Student: A tryptophan stands out at this site, on a strand of the target, a DUF7480 domain-containing protein from Enterobacterales.

The target sequence is: MAIALIGTLSLTLTGCHLGDPRAKHYRASVTTISDNVCVMIQPEKDENIVSLIISEIGRPENKLEKFDAISVSSDKCVPDFGYKYEMGHAYNFSVILESPEKKGKGIIPASRIFGVDFSLWKNNGKLEASPLN

The starting design, a 91-residue minibinder, is: SEAEEIKRELKRFLKELMEAGPDEIEELREKLKHLKDNVLKKVPEDSELRKKIIVIFTQFKQFLAMYKEENDDEAAEEILKSIFRIIESLQ

The two are predicted to dock like this:
Amino acid sequence: MAIALIGTLSLTLTGCHLGDPRAKHYRASVTTISDNVCVMIQPEKDENIVSLIISEIGRPENKLEKFDAISVSSDKCVPDFGYKYEMGHAYNFSVILESPEKKGKGIIPASRIFGVDFSLWKNNGKLEASPLN
Amino acid sequence: SEAEEIKRELKRFLKELMEAGPDEIEELREKLKHLKDNVLKKVPEDSELRKKIIVIFTQFKQFLAMYKEENDDEAAEEILKSIFRIIESLQ
Repeated sequence: MAIALIGTLSLTLTGCHLGDPRAKHYRASVTTISDNVCVMIQPEKDENIVSLIISEIGRPENKLEKFDAISVSSDKCVPDFGYKYEMGHAYNFSVILESPEKKGKGIIPASRIFGVDFSLWKNNGKLEASPLN
Repeated sequence: SEAEEIKRELKRFLKELMEAGPDEIEELREKLKHLKDNVLKKVPEDSELRKKIIVIFTQFKQFLAMYKEENDDEAAEEILKSIFRIIESLQ
């Protein structure tokens, strides 16, 4: 009775739950360029965006989701596909990057997550995107 | 519940902001500091609730800064609307 319970627990612990890698989370940068919101991330060599979600904080039905592969570089703004930002509102911007090479080799994790929460407001008469942590 | 109590405190301060005149801005900044400390003590670390509360307090601060600048009533009004929506979304 006790031996069977100990054996079951041991199999569960030995069964791989330690070391399950999860995608690491990184903070995206946010700024404004010519009165447009610009979110930037740091992709590794072969990574593509495979998930892009922009949503309004406090109004989650106001969101954009893209799950197609999107080419990305560290020197360009992440595309927002015409998502309409409003002055005085706050947003979550979330991106999942995936490496086709790591995925093809069965390396886990094959993805990394970049995100930023930010607010838009006028600071001294100028549009400003302020990160929120 | 604690979330409902927090909502009431935040709505009360929001009402004070909406009714404030220029002479009250510095007093409201001090009240905001105390309110922030008191509310955040009640909220678990690394929670969705805490993230939203940080947004609310950031926007309170932005509103007070914009008010002092004698500037964009439209932008200030949008911040108040956003604050209200985020308060209503607290669970």

How do they meet?

Tutor: The binder's third and fourth helices and their connecting loop lie against the target's strands and loops, including that tryptophan, Trp121. All structures and outcomes here are computed, with no laboratory measurement behind them.

Student: The first trial is I79L+S82T. In helix 4, Ile79 rests on the target's Gly88, and Ser82 on its His89. What happens?

Tutor: It ranks far worse than the start, with no reliable bound arrangement. Moving a branch point and adding a methyl are small changes, so the fit here may be close, though either could be responsible.

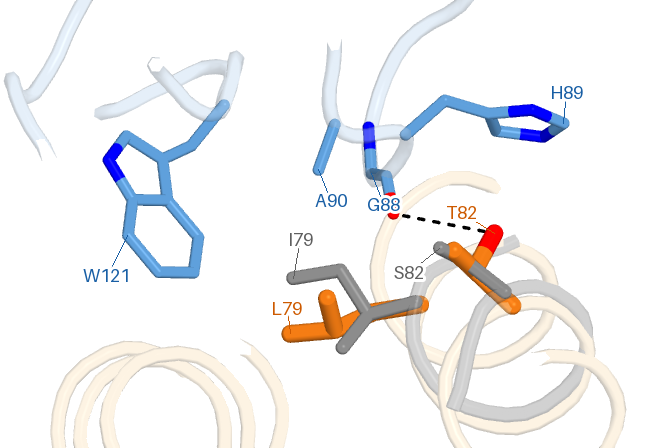
I79L and S82T beside the target's Gly88, His89 and Trp121, with old side chains gray, new ones orange and target residues blue. The close-ups each come from a single predicted structure, whose polar contacts are dashed; the text follows the consensus of the predictions, so the two can differ.

Student: And T58I+E78L? The binder's Thr58 touches the target's Leu132, while Glu78 hydrogen-bonds to the target's His89 near the like-charged Glu86.

Tutor: The pair is predicted to weaken binding greatly, and its placement is uncertain. Leucine removes a possible repulsion but cannot make that hydrogen bond, which may be a poor trade.

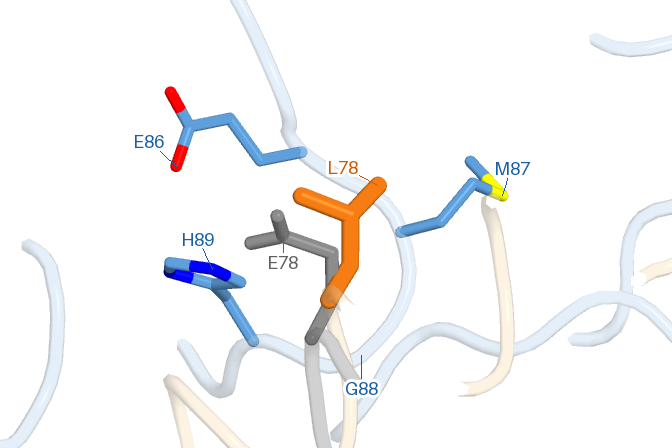
E78L with the target's Glu86, Met87 and His89.

Student: Q62T+E78Q keeps position 78 polar beside His89. It also replaces the binder's Gln62, which hydrogen-bonds to the target's Ser119 and leans on Trp121.

Tutor: It comes out far behind in the prediction, without a dependable structure. Threonine may be too short to reach Ser119, or His89 may prefer a charged partner.

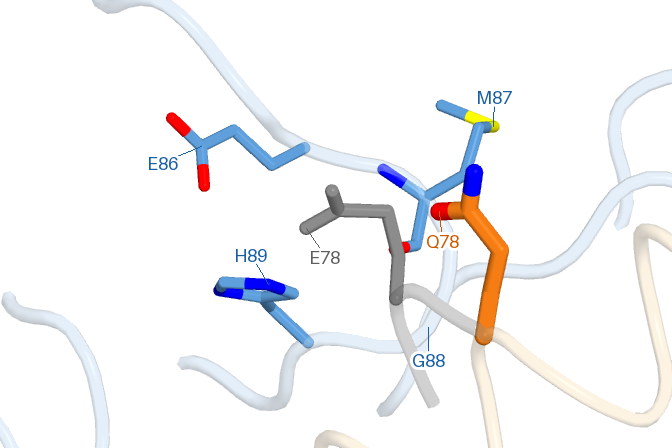
E78Q near the target's Glu86 and His89.

Student: What about S82L+R85D? Ser82 meets His89, and the binder's Arg85 forms a salt bridge with the target's Glu56 while lying against its positive Arg59.

Tutor: This ranks much worse, and no convincing complex emerges. Aspartate would put a negative charge near Glu56, and leucine might crowd His89.

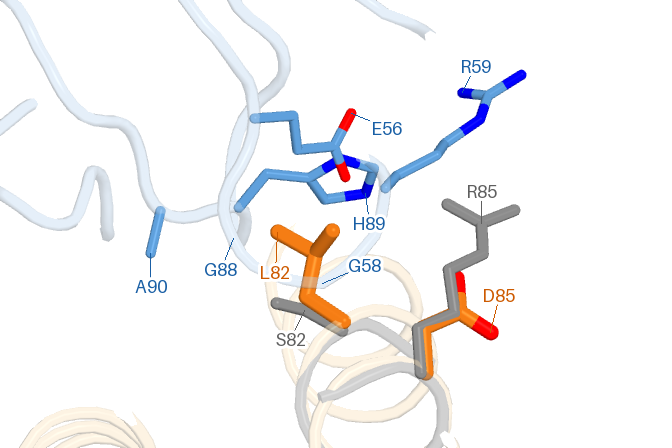
S82L and R85D overlaid on the starting pose, near the target's Glu56, Arg59 and His89.

Student: I79V+R85N shortens the side chain on Gly88 and makes Glu56's partner neutral. How does it fare?

Tutor: It is predicted to bind far more weakly. Val79 still meets Gly88 and adds Trp121. Asn85 touches Arg59, but the salt bridge is gone, and the binder's Glu69 and Asp72 lose contacts with the target's Asn124 and Lys122. The missing bridge is a plausible cause, though it isn't tested alone.

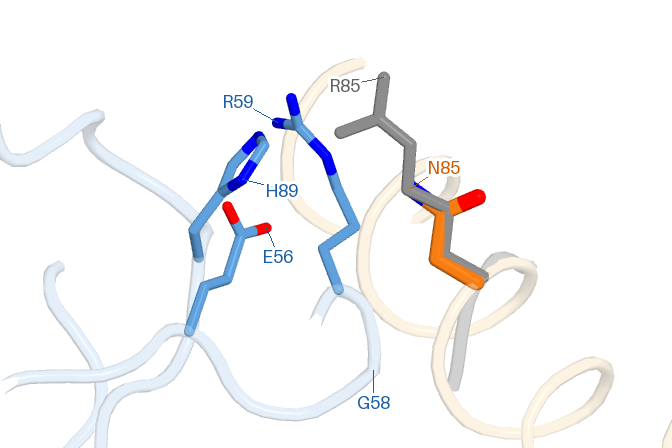
R85N with the target's Glu56, Arg59 and His89.

Student: Next comes A75M+I86Y, both in helix 4. Ala75 only grazes the target's Met87, and Ile86 sits against its Ile57.

Tutor: The variant falls far behind in the prediction. Met75 does settle against Met87, and Tyr86 covers Ile57 and Gly58. Yet the binder's Gln59 loses its hydrogen bond to the Gly88 backbone, and Glu69 leaves Asn124 for Asn123. The added bulk may shift the binder off its backbone hydrogen bonds.

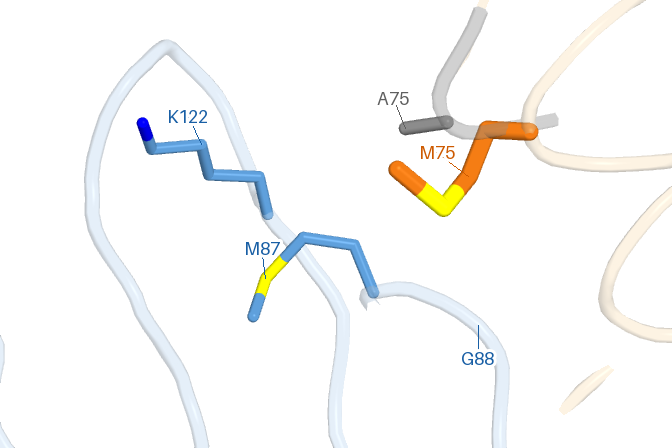
A75M near the target's Met87, Gly88 and Lys122.

Student: I79H+I86H puts histidines where the isoleucines touch Gly88 and Ile57. The result?

Tutor: It is predicted to destabilize the complex severely, leaving no trustworthy view of the contacts. Flat, polar rings are probably poor substitutes for aliphatic side chains at one or both spots.

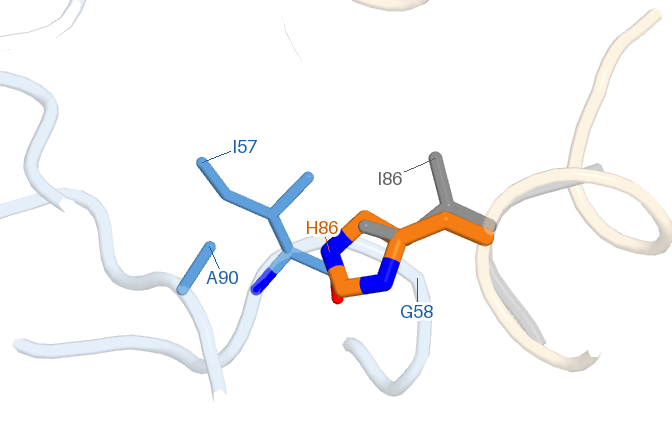
I86H superimposed on the starting pose, by the target's Ile57, Gly58 and Ala90.

Student: And Q62W+E78Q, changing the partner of Ser119 and Trp121 along with that of His89?

Tutor: It ranks far worse, with the docking unresolved. An indole may not fit where the slender glutamine lies. E78Q now appears in two poor variants, but always beside a change at 62, so its own effect is unknown.

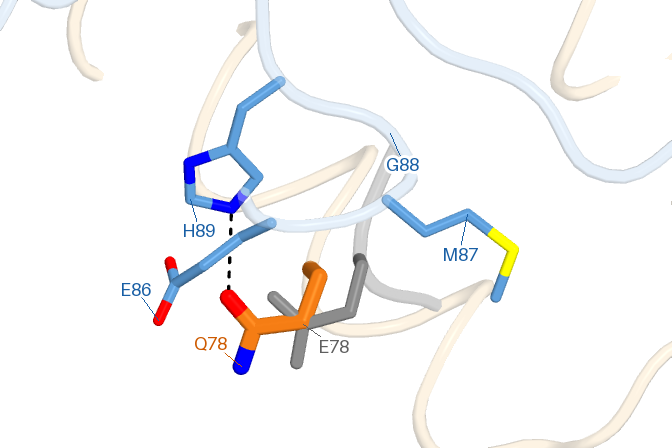
E78Q alongside the target's Glu86, Gly88 and His89.

Student: Q62Y+I79Q offers tyrosine in that place by Ser119 and Trp121, and an amide in place of the isoleucine on Gly88.

Tutor: Predicted binding weakens sharply. Tyr62 turns to the target's Ser130 and Leu132 and hydrogen-bonds to the Pro131 backbone, while Gln79 touches Gly88 and Trp121. Gln59 switches from Gly88 to Ser119, Glu69 loses its backbone bond to Asn124, and the binder's Val55 leaves Leu132. The new contacts seem not to repay the disturbed ones.

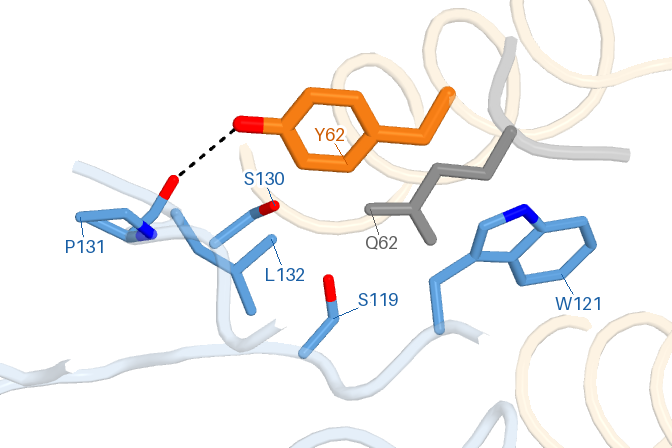
Q62Y among the target's Ser119, Trp121, Pro131 and Leu132.

Student: What of E69Q+N71E? Glu69, in helix 3, touches Asn124 and hydrogen-bonds to its backbone. Asn71, in the binder's loop, has no consistent partner.

Tutor: This ranks better and becomes the running best. Gln69 keeps the hold on Asn124 and adds a hydrogen bond to Asn123. Glu71 lies against Lys122 and Asn124 and bonds to the backbone of Asn124 and Gly125. A carboxylate suits backbone NH groups, so the pair probably fastens this target loop. Elsewhere, the binder's Ala65 meets Trp121 and Ser82 bonds to the Gly88 backbone, while Asp72 keeps only its salt bridge to Lys122.

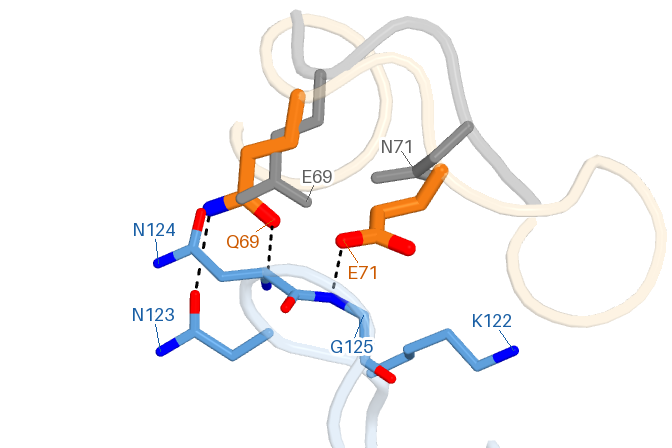
E69Q and N71E with the target's Lys122, Asn123, Asn124 and Gly125.

Student: On that design comes A65L+M66I, in helix 3. Both old residues touch Trp121, and Met66 also reaches Lys122.

Tutor: It comes out behind the running best in the prediction. Leu65 finds no lasting contact, and Ile66 keeps only Trp121. Despite some new contacts from Gln59 and Ile79, Gln62 loses its bond to Ser119 and Gln69 its bond to Asn123. A small residue beside a flexible one may fit the indole better than branched ones do.

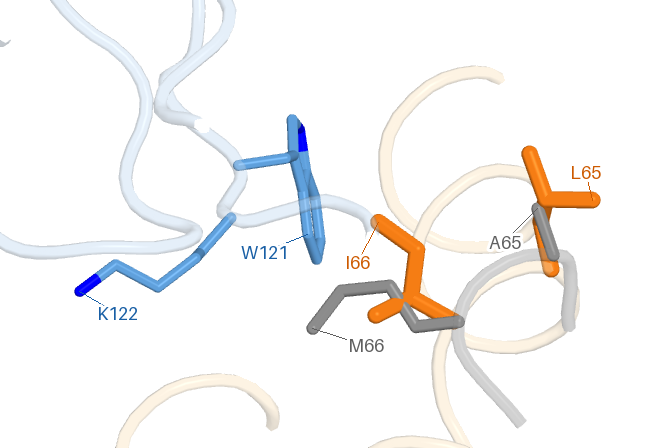
A65L and M66I by the target's Trp121 and Lys122.

Student: How about D72K+S82Y? Asp72 pairs with Lys122, and Ser82 touches His89 and bonds to the Gly88 backbone.

Tutor: The prediction puts it far behind and cannot place it reliably. Lysine would face another lysine, and tyrosine may be too large. Threonine, leucine and tyrosine at 82 all appear in poor variants, suggesting limited room, though none comes alone.

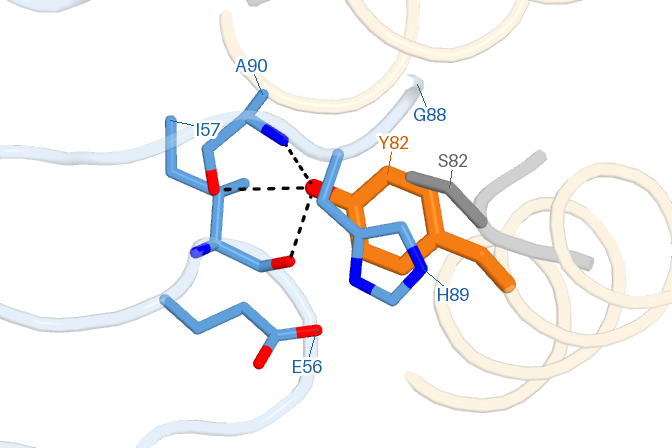
S82Y near the target's Glu56, Gly88 and His89.

Student: Then R85G+I86E. Arg85 meets Glu56 and Arg59 and now also hydrogen-bonds to His89, while Ile86 touches Ile57.

Tutor: It is expected to bind much more weakly, with no settled binding mode. Glycine gives up the salt bridge and can loosen a helix, and glutamate brings charge to a hydrophobic contact.

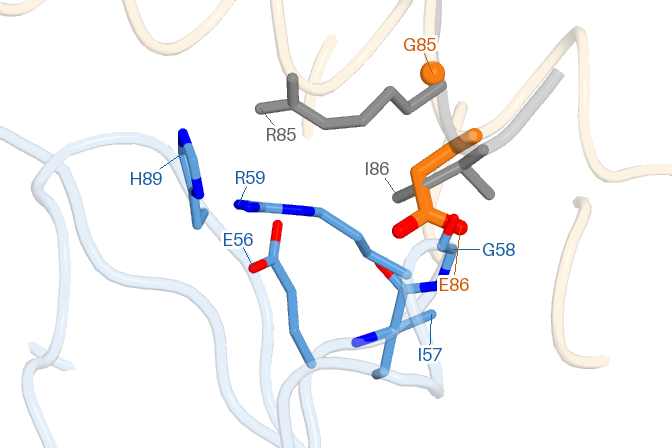
R85G and I86E laid over the running best's pose, near the target's Glu56, Ile57 and Arg59.

Student: V55W+R85Y introduces aromatics. Val55 currently touches Ile57 and Leu132, and Arg85 is Glu56's partner.

Tutor: That ranks far below the running best, and its contacts can't be read with confidence. Tryptophan may overfill the valine's space, and tyrosine, like the other replacements at 85, has no positive charge for Glu56.

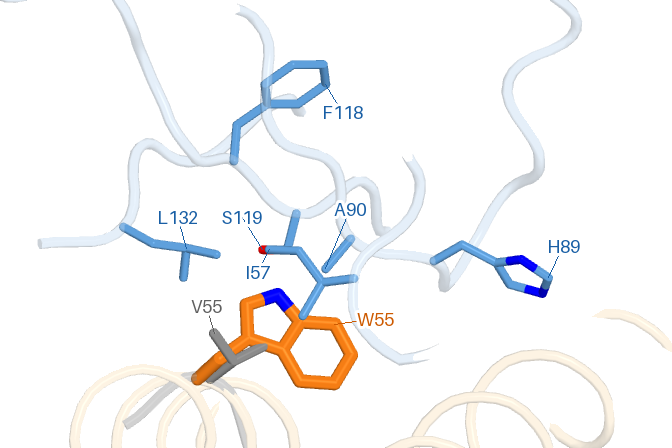
V55W placed on the running best's pose, near the target's Ile57, Phe118 and Leu132.

Student: And Q59E+E71D? Gln59 bonds to the Gly88 backbone, and Glu71 to the backbone of Asn124 and Gly125.

Tutor: A large destabilization is predicted, with no clear bound geometry. If Gln59 donates to a backbone carbonyl, glutamate cannot replace it. Aspartate keeps the charge at 71 but may fall short of the target loop.

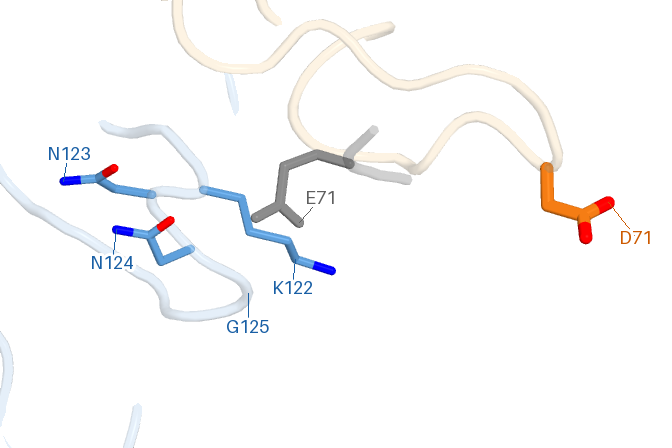
E71D overlaid on the running best's pose, by the target's Lys122, Asn124 and Gly125.

Student: What about K51F+I79V? Lys51, in helix 3, has no regular contact with the target, and Ile79 rests on Gly88.

Tutor: It is predicted to bind more tightly and becomes the running best. Phe51 lies against the target's Ile57 and Asp117, Val79 keeps Gly88, and Ala75 now touches Lys122. Val55 loses Ile57, and Ser82 its backbone bond. The ring plausibly helps by covering hydrophobic surface, though the mutations aren't separated. Valine is evidently acceptable at 79 here, which casts more suspicion on R85N in their earlier pairing.

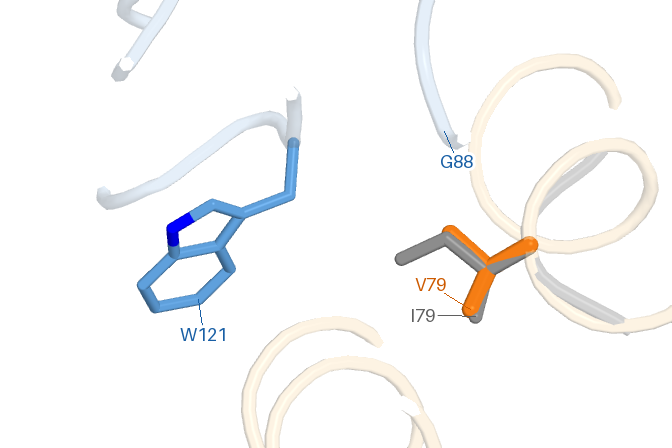
I79V with the target's Gly88 and Trp121.

Student: Which design is best overall?

Tutor: The one carrying K51F+E69Q+N71E+I79V. It ranks far better than the start, and its interface is predicted with confidence.

Its sequence is: SEAEEIKRELKRFLKELMEAGPDEIEELREKLKHLKDNVLKKVPEDSELRFKIIVIFTQFKQFLAMYKQEEDDEAAEEVLKSIFRIIESLQ

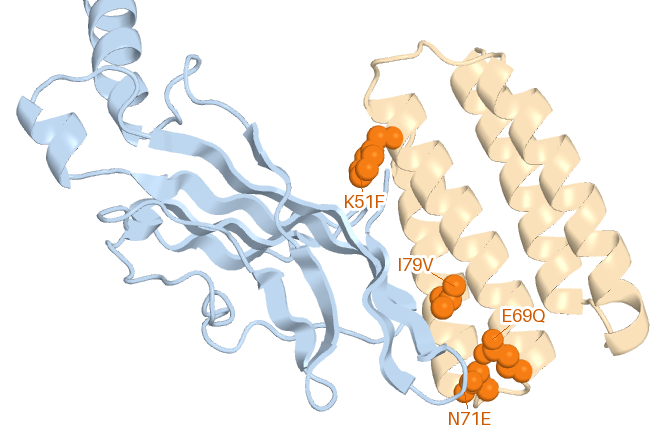
The whole final complex, with the target pale blue, the binder pale orange and side chains that differ from the start as orange spheres.

Student: So what does this target want from a binder?

Tutor: With the caution that every mutation comes paired, the predictions favor nonpolar cover for the target's Ile57 and Leu132, from Phe51, Val55 and Ile86, with Thr58 alongside. Around Trp121 they favor small Ala65, flexible Met66 and Gln62, which also bonds to Ser119. The target's stretch from Lys122 to Gly125 suits polar partners of the right reach: Gln69, Glu71 and Asp72. At Gly88 and His89, they favor the amide of Gln59, a compact aliphatic residue at 79, a small serine at 82 and Glu78, while Arg85 supplies a positive charge for Glu56.

They disfavor removing those salt bridges, giving up backbone hydrogen bonds, putting polar groups at 79 or 86, and adding bulk at 55, 62 or 82. Both predicted gains recruit a position with no steady contact while keeping most of the existing interface.